The target was dUTP diphosphatase from the Bacillus cereus group.

Target sequence: MKIDFMINMQELLDSEEFSARDITREETREYRLLNLVSCLTECMNIWGQFKYPHVEVESLNTGNATSKKFLESYIEGLGYVLSVCKDDEVEGENVNTNKAFTMTRQFFLLLQQVEKVREEKDGFTTRWLLDMYVGIGELAGYTLTEIEEAFSTYTIDKVAVLRNEG

Starting minibinder, 84 residues: MITAKELIEFGKKLLPNKSDLDLFLRFLSVFSGDDDDFEFDPVEVRGLAAFLWLKVVVRGQYDSLSDDNKKEFEDFVEKYVNAQ

In silico complex, binder last:
């Protein structure tokens, strides 16, 4: 997964969205991070294993309908991560995915890293967020190829809507 | 500046899969409409180049390209993506 190409694809979507709404990259950083948390929360709710009285071990690939809903929220959140990667001038050729042992631990690490990115505005801190965010996609059972394909489709669809809605 | 006509011709060389080519051409038309002379700005070109790269590399089609087409793709990326 080439970092620069993923950021460039998101930059195109950001440019269309900022223009359509008459807003700037600078003024929206914290809102983009909150939207990322919203996407993570939706992924968490679909994953569901933390909820009482849930006692079943949920498969990371639980079925087409459940997997599709998780992937949709996950891909939107990836867009917000990449958007902030542009802000912080994240560098490197390929994502180096970073996975904790469990989904629960990964969610907590991601939430912690989002707050660090909000405060530090540092390319290394934001690169860690990217690596861990892609990592939770692999923990959920998606390949890097599936993530890239889904993201490219998401980007095209969003840009087409923005341009058609004017 | 690169035109819609130049990108259409470039996509036809690099995307032998009809579904991928059709998707790329639809994406170009979101910006250009039916205007072959439409000129894409640097942000648009970087995003379109990233899309093209994903379809070529991720689909495993890059190694099946002719050496001339590989060089054209690499030269395109250098000129319009890396030179930014």
């Amino acid at each position: 997964m080439k970092i620069d190409f993923m950021i460039n694809m998101q930059e195109l979507l950001d440019s269309e969205e900022f223009s359509a709404r008459d807003i700037t990259r600078e003024e929206t950083r914290e809102y983009r991070l909150l939207n990322l948390v919203s996407c993570l929360t939706e992924c968490m709710n679909i994953w569901g294993q933390f909820k009482y009285p849930h006692v079943e071990v949920e498969s990371l690939n639980t079925g087409n309908a459940t997997s599709k809903k998780f992937l949709e929220s996950y891909i939107e959140g990836l867009g917000y991560v990449l958007s902030v990667c542009k802000d912080d001038e994240v560098e490197g050729e390929n994502v180096n995915t970073n996975k904790a042992f469990t989904m629960t631990r990964q969610f907590f690490l991601l939430l912690q890293q989002v707050e660090k990115v909000r405060e530090e505005k540092d390319g290394f801190t934001t690169r860690w967020l990217l690596d861990m965010y892609v990592g939770i996609g692999e923990l959920a059972g998606y390949t890097l190829t599936e993530i890239e394909e889904a993201f490219s489709t998401y980007t095209i669809d969003k840009v087409a809507v923005l341009r058609n809605e004017g | 500046m690169i035109t819609a006509k130049e990108l259409i011709e470039f996509g036809k060389k690099l995307l032998p899969n009809k579904s991928d080519l059709d998707l790329f051409l639809r994406f170009l038309s979101v910006f250009s409409g039916d205007d072959d002379d439409f000129e894409f700005d640097p942000v648009e070109v970087r995003g379109l180049a990233a899309f093209l790269w994903l379809k070529v590399v991720v689909r495993g089609q890059y190694d099946s390209l002719s050496d001339d087409n590989k060089k054209e793709f690499e030269d395109f990326v250098e000129k319009y993506v890396n030179a930014q």

All structures and outcomes here came from computation, and no affinity was measured.

Trial 1 put tyrosine in place of the binder's Trp53 and was predicted to be tolerated, leaving the starting design as the reference. Either ring rested against the target's Lys2 and Phe5, suggesting that a smaller aromatic could cover this patch.

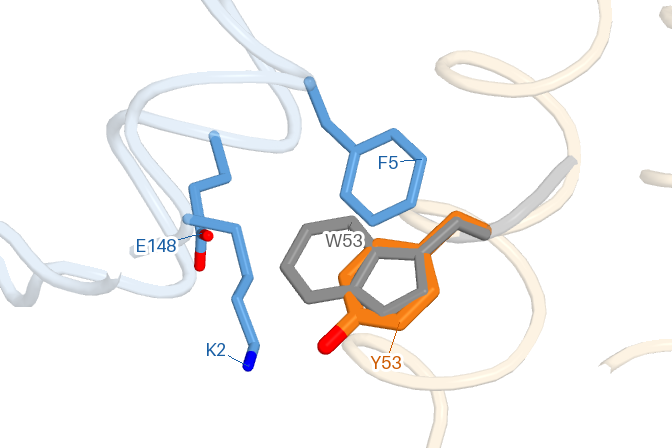
Tyrosine (orange) in place of Trp53 (gray), with target Lys2, Phe5 and Glu148 (blue). Only one of the repeated predictions is pictured each time, with dashes for its possible hydrogen bonds; some don't hold up in repeat predictions, and the text doesn't count them.

Trial 2 combined phenylalanine in place of Arg46, phenylalanine in place of Leu48 and alanine in place of Val58, all in binder helix 3. The predicted effect was strongly negative. Arg46 had contacted target Asn8 and formed a salt bridge with Glu11, Leu48 had grazed target Leu12, and Val58 had met target Thr145 and Glu148. No reliable complex emerged, and the mutations' effects could not be separated.

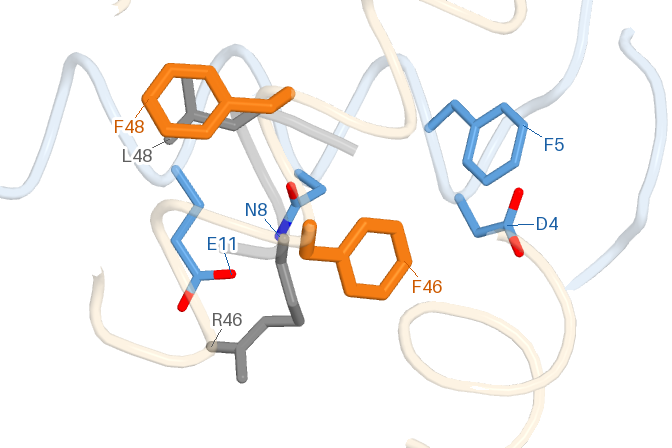
Phenylalanines in place of Arg46 and Leu48, with target Asp4, Phe5, Asn8 and Glu11.

In trial 3, methionine in place of Arg46 underperformed badly in silico. The binder could not be placed with confidence. Methionine is long and flexible but uncharged, so losing the salt bridge to target Glu11 was a likely cause.

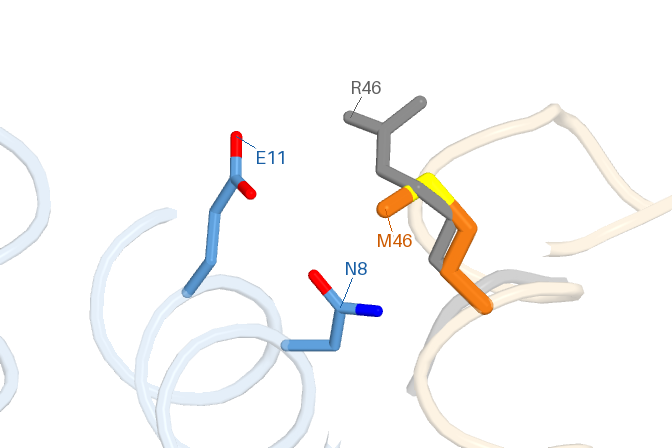
Methionine in place of Arg46, with target Asn8 and Glu11.

With histidine in place of Val43 in helix 3, the trial 4 design was predicted to bind worse. Valine had leaned on target Glu11, whereas histidine contacted and hydrogen-bonded to target Ser15. Binder Val81 also reached target Phe5, but these gains apparently did not make up for valine's fit.

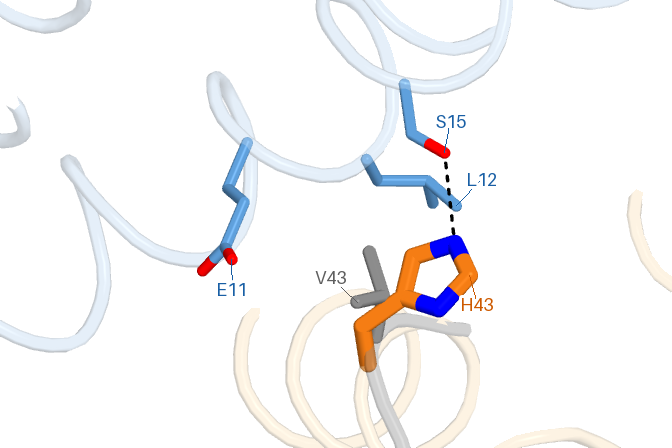
Histidine in place of Val43, with target Glu11, Leu12 and Ser15.

Trial 5, valine in place of Ala50 in helix 3, was predicted to be severely damaging. Alanine's methyl group had nestled against target Phe5 and Met9. The variant had no dependable binding mode, perhaps because a branched side chain needed more room than was available.

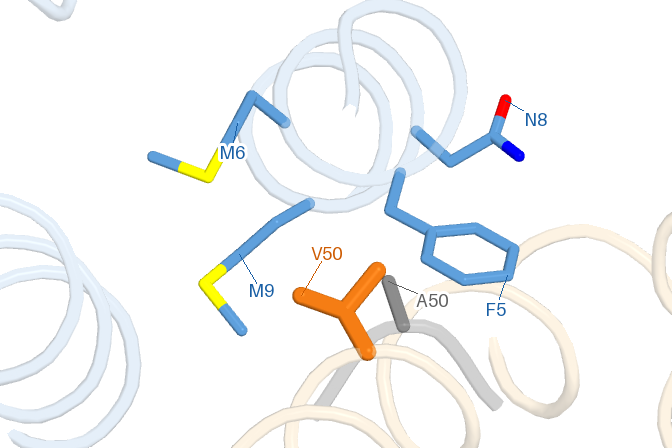
Valine in place of Ala50, with target Phe5, Met6, Asn8 and Met9.

Leucine in place of Val43, in trial 6, was expected to give a weaker binder. Leucine still touched target Glu11, binder Arg26 gained a salt bridge to target Asp157, Val81 met target Phe5, and Arg46 no longer sat near the like-charged target Lys86. These seemingly helpful changes did not explain the result.

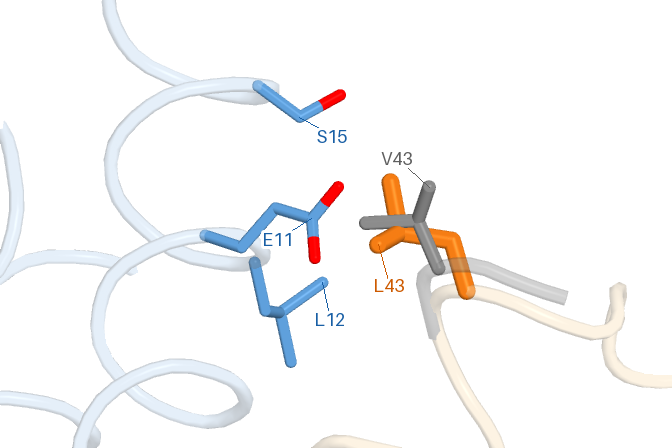
Leucine in place of Val43, with target Glu11, Leu12 and Ser15.

Trial 7 introduced alanine in place of Val43, glutamate in place of Arg46 and phenylalanine in place of Val77. The design was predicted to bind far worse, and its position on the target was uncertain. Val43 and Arg46 had both engaged target Glu11, while Val77 in helix 4 had touched target Phe5. Repulsion between the new glutamate and Glu11 was plausible, though not tested alone.

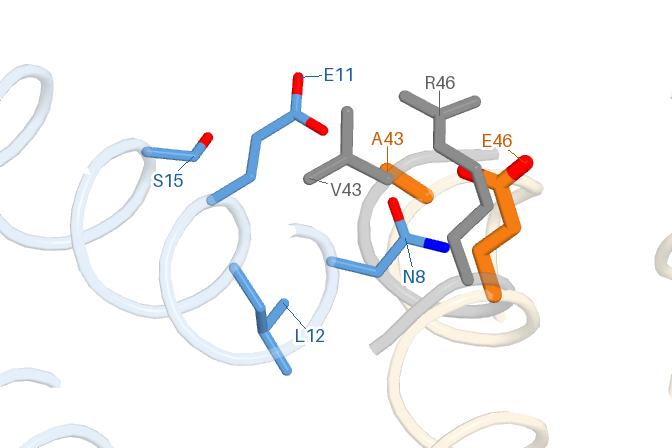
Glutamate in place of Arg46 and alanine in place of Val43, with target Asn8, Glu11, Leu12 and Ser15.

Trial 8 put tyrosine in place of Asn82 in helix 4 and outperformed the reference in silico. Asparagine had made no lasting contact; tyrosine brushed target Asp4 and Phe5, and neighboring Val81 settled against Phe5. Fuller coverage of that ring may have helped, although the Val81 contact had also appeared in trials 4 and 6. This design became the reference.

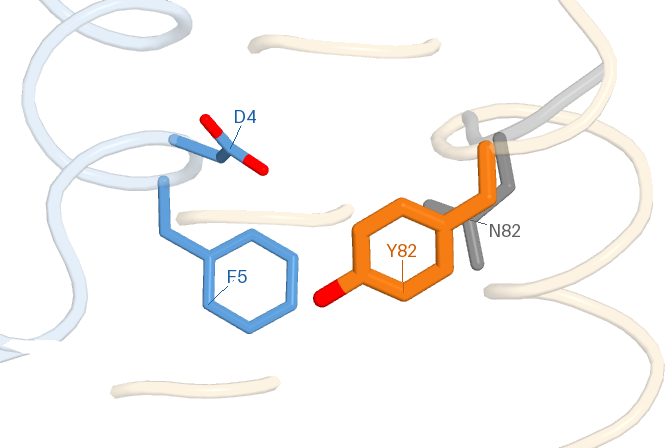
Tyrosine in place of Asn82, with target Asp4 and Phe5.

For trial 9, leucine in place of Val30 in helix 2, the predicted effect was positive. Valine had contacted target Ala160 and Arg163, while leucine lay against Val159 and Ala160. Binder Phe31 and Phe51 gained contacts with target Glu16 and Ser152, respectively. The longer side chain probably suited this nonpolar patch, and Leu30 joined Tyr82 in the reference.

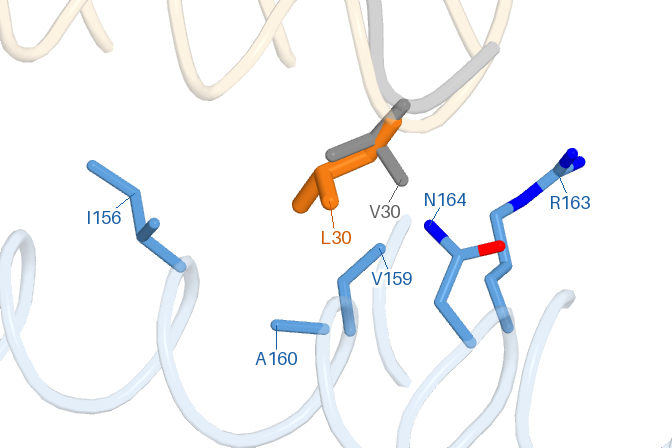
Leucine in place of Val30, with target Val159, Ala160 and Arg163.

Trial 10, lysine in place of Val77, underperformed in silico. Lysine kept the contact with target Phe5; elsewhere, binder Val58 reached target Glu149 and binder Glu44 lost touch with target Leu12. Holding a charged side chain against a hydrophobic ring may have carried a desolvation cost.

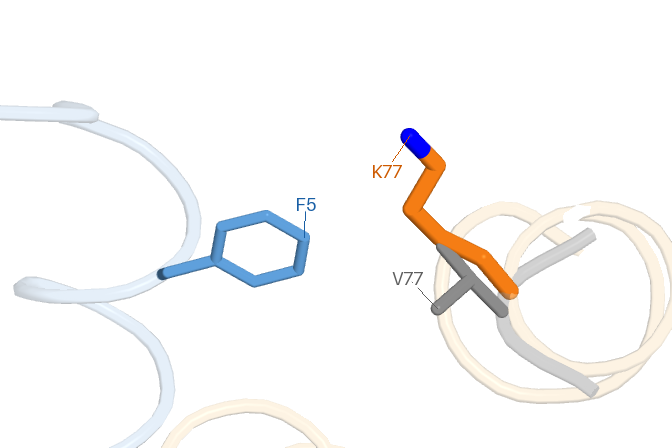
Lysine in place of Val77, with target Phe5.

Isoleucine in place of Ala50, in trial 11, was expected to make a much weaker binder. As with valine, no convincing complex was modelled, which strengthened the inference that space beside target Phe5 and Met9 was tight.

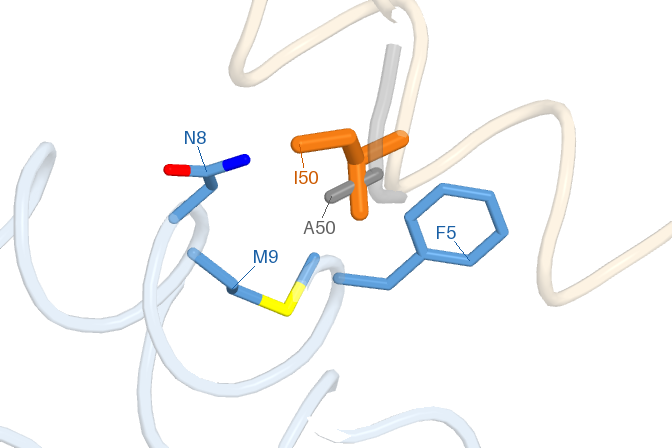
Isoleucine in place of Ala50, with target Phe5, Asn8 and Met9.

Trial 12 brought together valine in place of Leu23, tyrosine in place of Leu30 and leucine in place of Gly47. The combination was predicted to be highly damaging and left the binder's placement unresolved. In helix 2, Leu23 had touched target Ile156, and Leu30 had covered target Val159 and Ala160. Gly47 in helix 3 had skimmed target Asn8, Met9 and Leu12. Crowding at position 30 or 47 was possible, but no mutation was isolated.

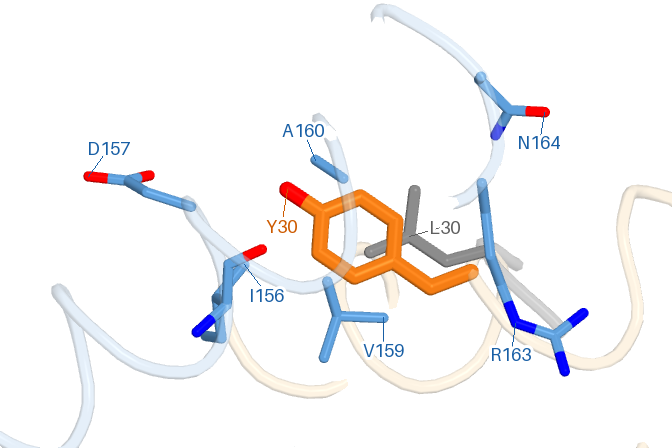
Tyrosine in place of Leu30, overlaid on the earlier design's pose, with target Ile156, Val159, Ala160 and Arg163.

Trial 13 placed leucine in place of Glu44, arginine in place of Phe51 and threonine in place of Leu54, all in helix 3. It greatly underperformed in silico, with no trustworthy arrangement of the chains. Glu44 had formed a salt bridge with target Arg163, Phe51 had contacted target Ser152 and Ile156, and Leu54 had met target Met9 and Glu148. Losing the charge pair, the nonpolar packing or both could have been responsible.

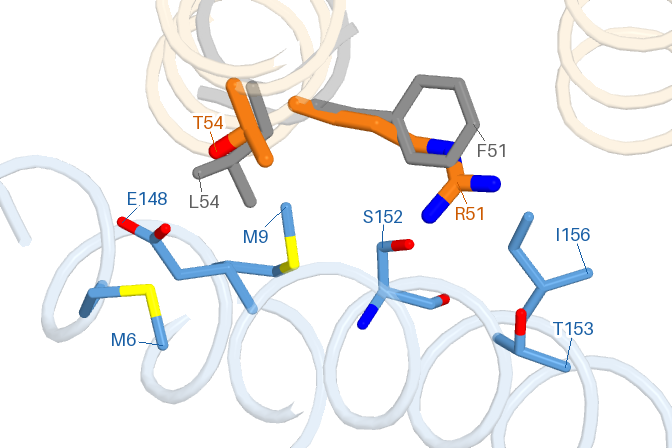
Arginine in place of Phe51 and threonine in place of Leu54, overlaid on the earlier design's pose, with target Met9, Glu148, Ser152 and Ile156.

In trial 14, serine in place of Leu30 had a large negative predicted effect. Packing against target Val159 and Ala160 gave way to a backbone hydrogen bond with Arg163. Binder Glu44 lost its salt bridge to that arginine, and the Phe31 and Phe51 contacts gained in trial 9 disappeared. Serine seemed too small and polar for this patch.

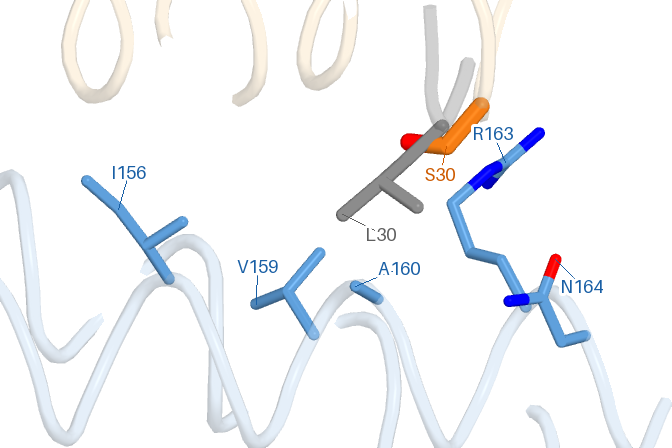
Serine in place of Leu30, with target Val159, Ala160 and Arg163.

Trial 15 put valine in place of Ile2, in a binder loop, and the predicted effect was neutral. Neither residue consistently reached the target, and the loss of contact between binder Ala50 and target Met9 had no evident cost. The reference kept isoleucine.

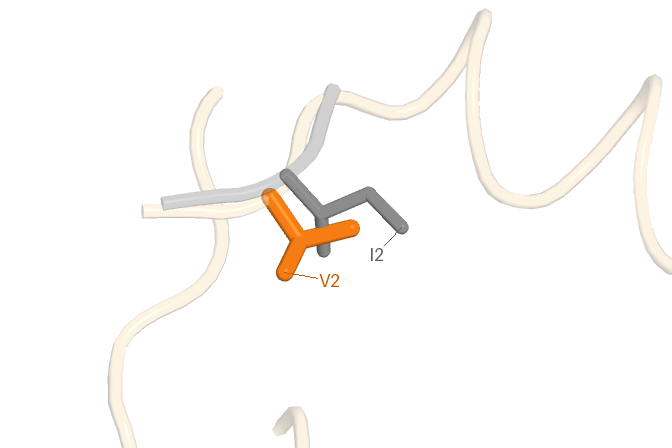
Valine in place of Ile2, with no target residue near enough to draw.

Trial 16 combined glutamine in place of Leu23, alanine in place of Gly47 and tyrosine in place of Phe51. Together they were predicted to be advantageous, and all were retained. Gln23 gave up the contact with target Ile156, while Ala47 sat against target Leu12. Tyr51 kept target Ser152 and Ile156, added Met9 and hydrogen-bonded to Thr155. Binder Val43 also reached target Leu12, although Leu30 and Phe31 lost target Val159, and Phe31 lost target Glu16. The added methyl and hydroxyl groups may have improved the fit, but no mutation could be credited individually.

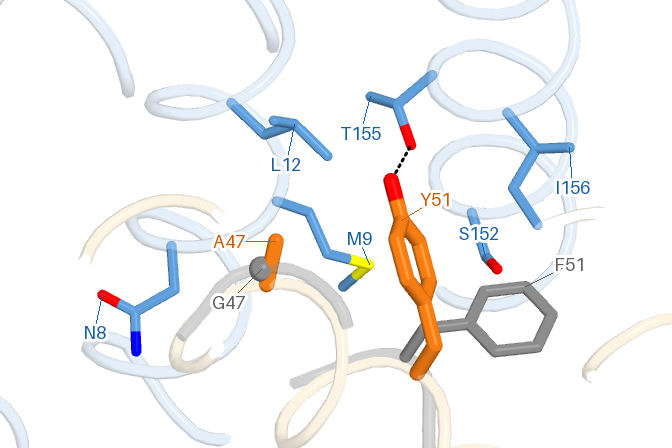
Tyrosine in place of Phe51 and alanine in place of Gly47, with target Met9, Leu12, Ser152, Thr155 and Ile156.

The best design overall carried Gln23, Leu30, Ala47, Tyr51 and Tyr82. It was predicted to bind far better than the starting design, through a confidently modelled interface.

Final sequence: MITAKELIEFGKKLLPNKSDLDQFLRFLSLFSGDDDDFEFDPVEVRALAAYLWLKVVVRGQYDSLSDDNKKEFEDFVEKYVYAQ

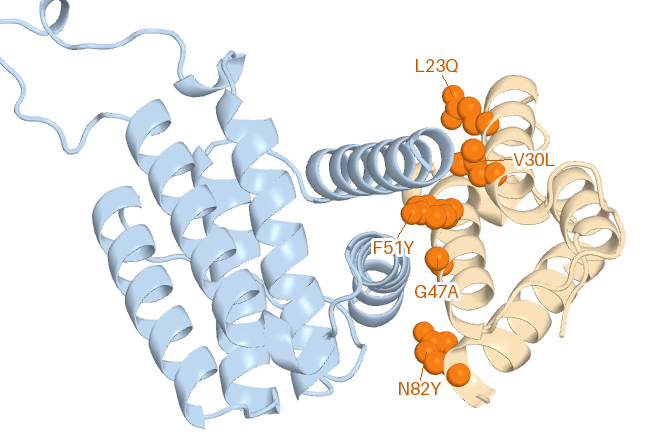
The final complex, with the target pale blue, the binder pale orange and the mutated side chains as orange spheres.

For this target, the predictions favored a largely nonpolar helical face supported by complementary charges. In helix 2, Phe27 and Phe31 covered target Leu12, and position 30, beside target Ala160, preferred leucine to valine and especially to serine. In helix 3, the best design had alanines at 47 and 50, a hydrogen-bonding tyrosine at 51 and an aromatic at 53, where tryptophan and tyrosine had fared alike. Helix 4 met target Phe5 through Val77, Val81 and, lightly, Tyr82. Binder Arg46, Glu44 and Arg59 formed salt bridges with target Glu11, Arg163 and Glu149, respectively, though only Arg46 was mutated alone.

The predictions argued against removing the positive charge at binder position 46, putting branched side chains at 50, enlarging Val43, using a small polar residue at 30 or placing lysine at 77.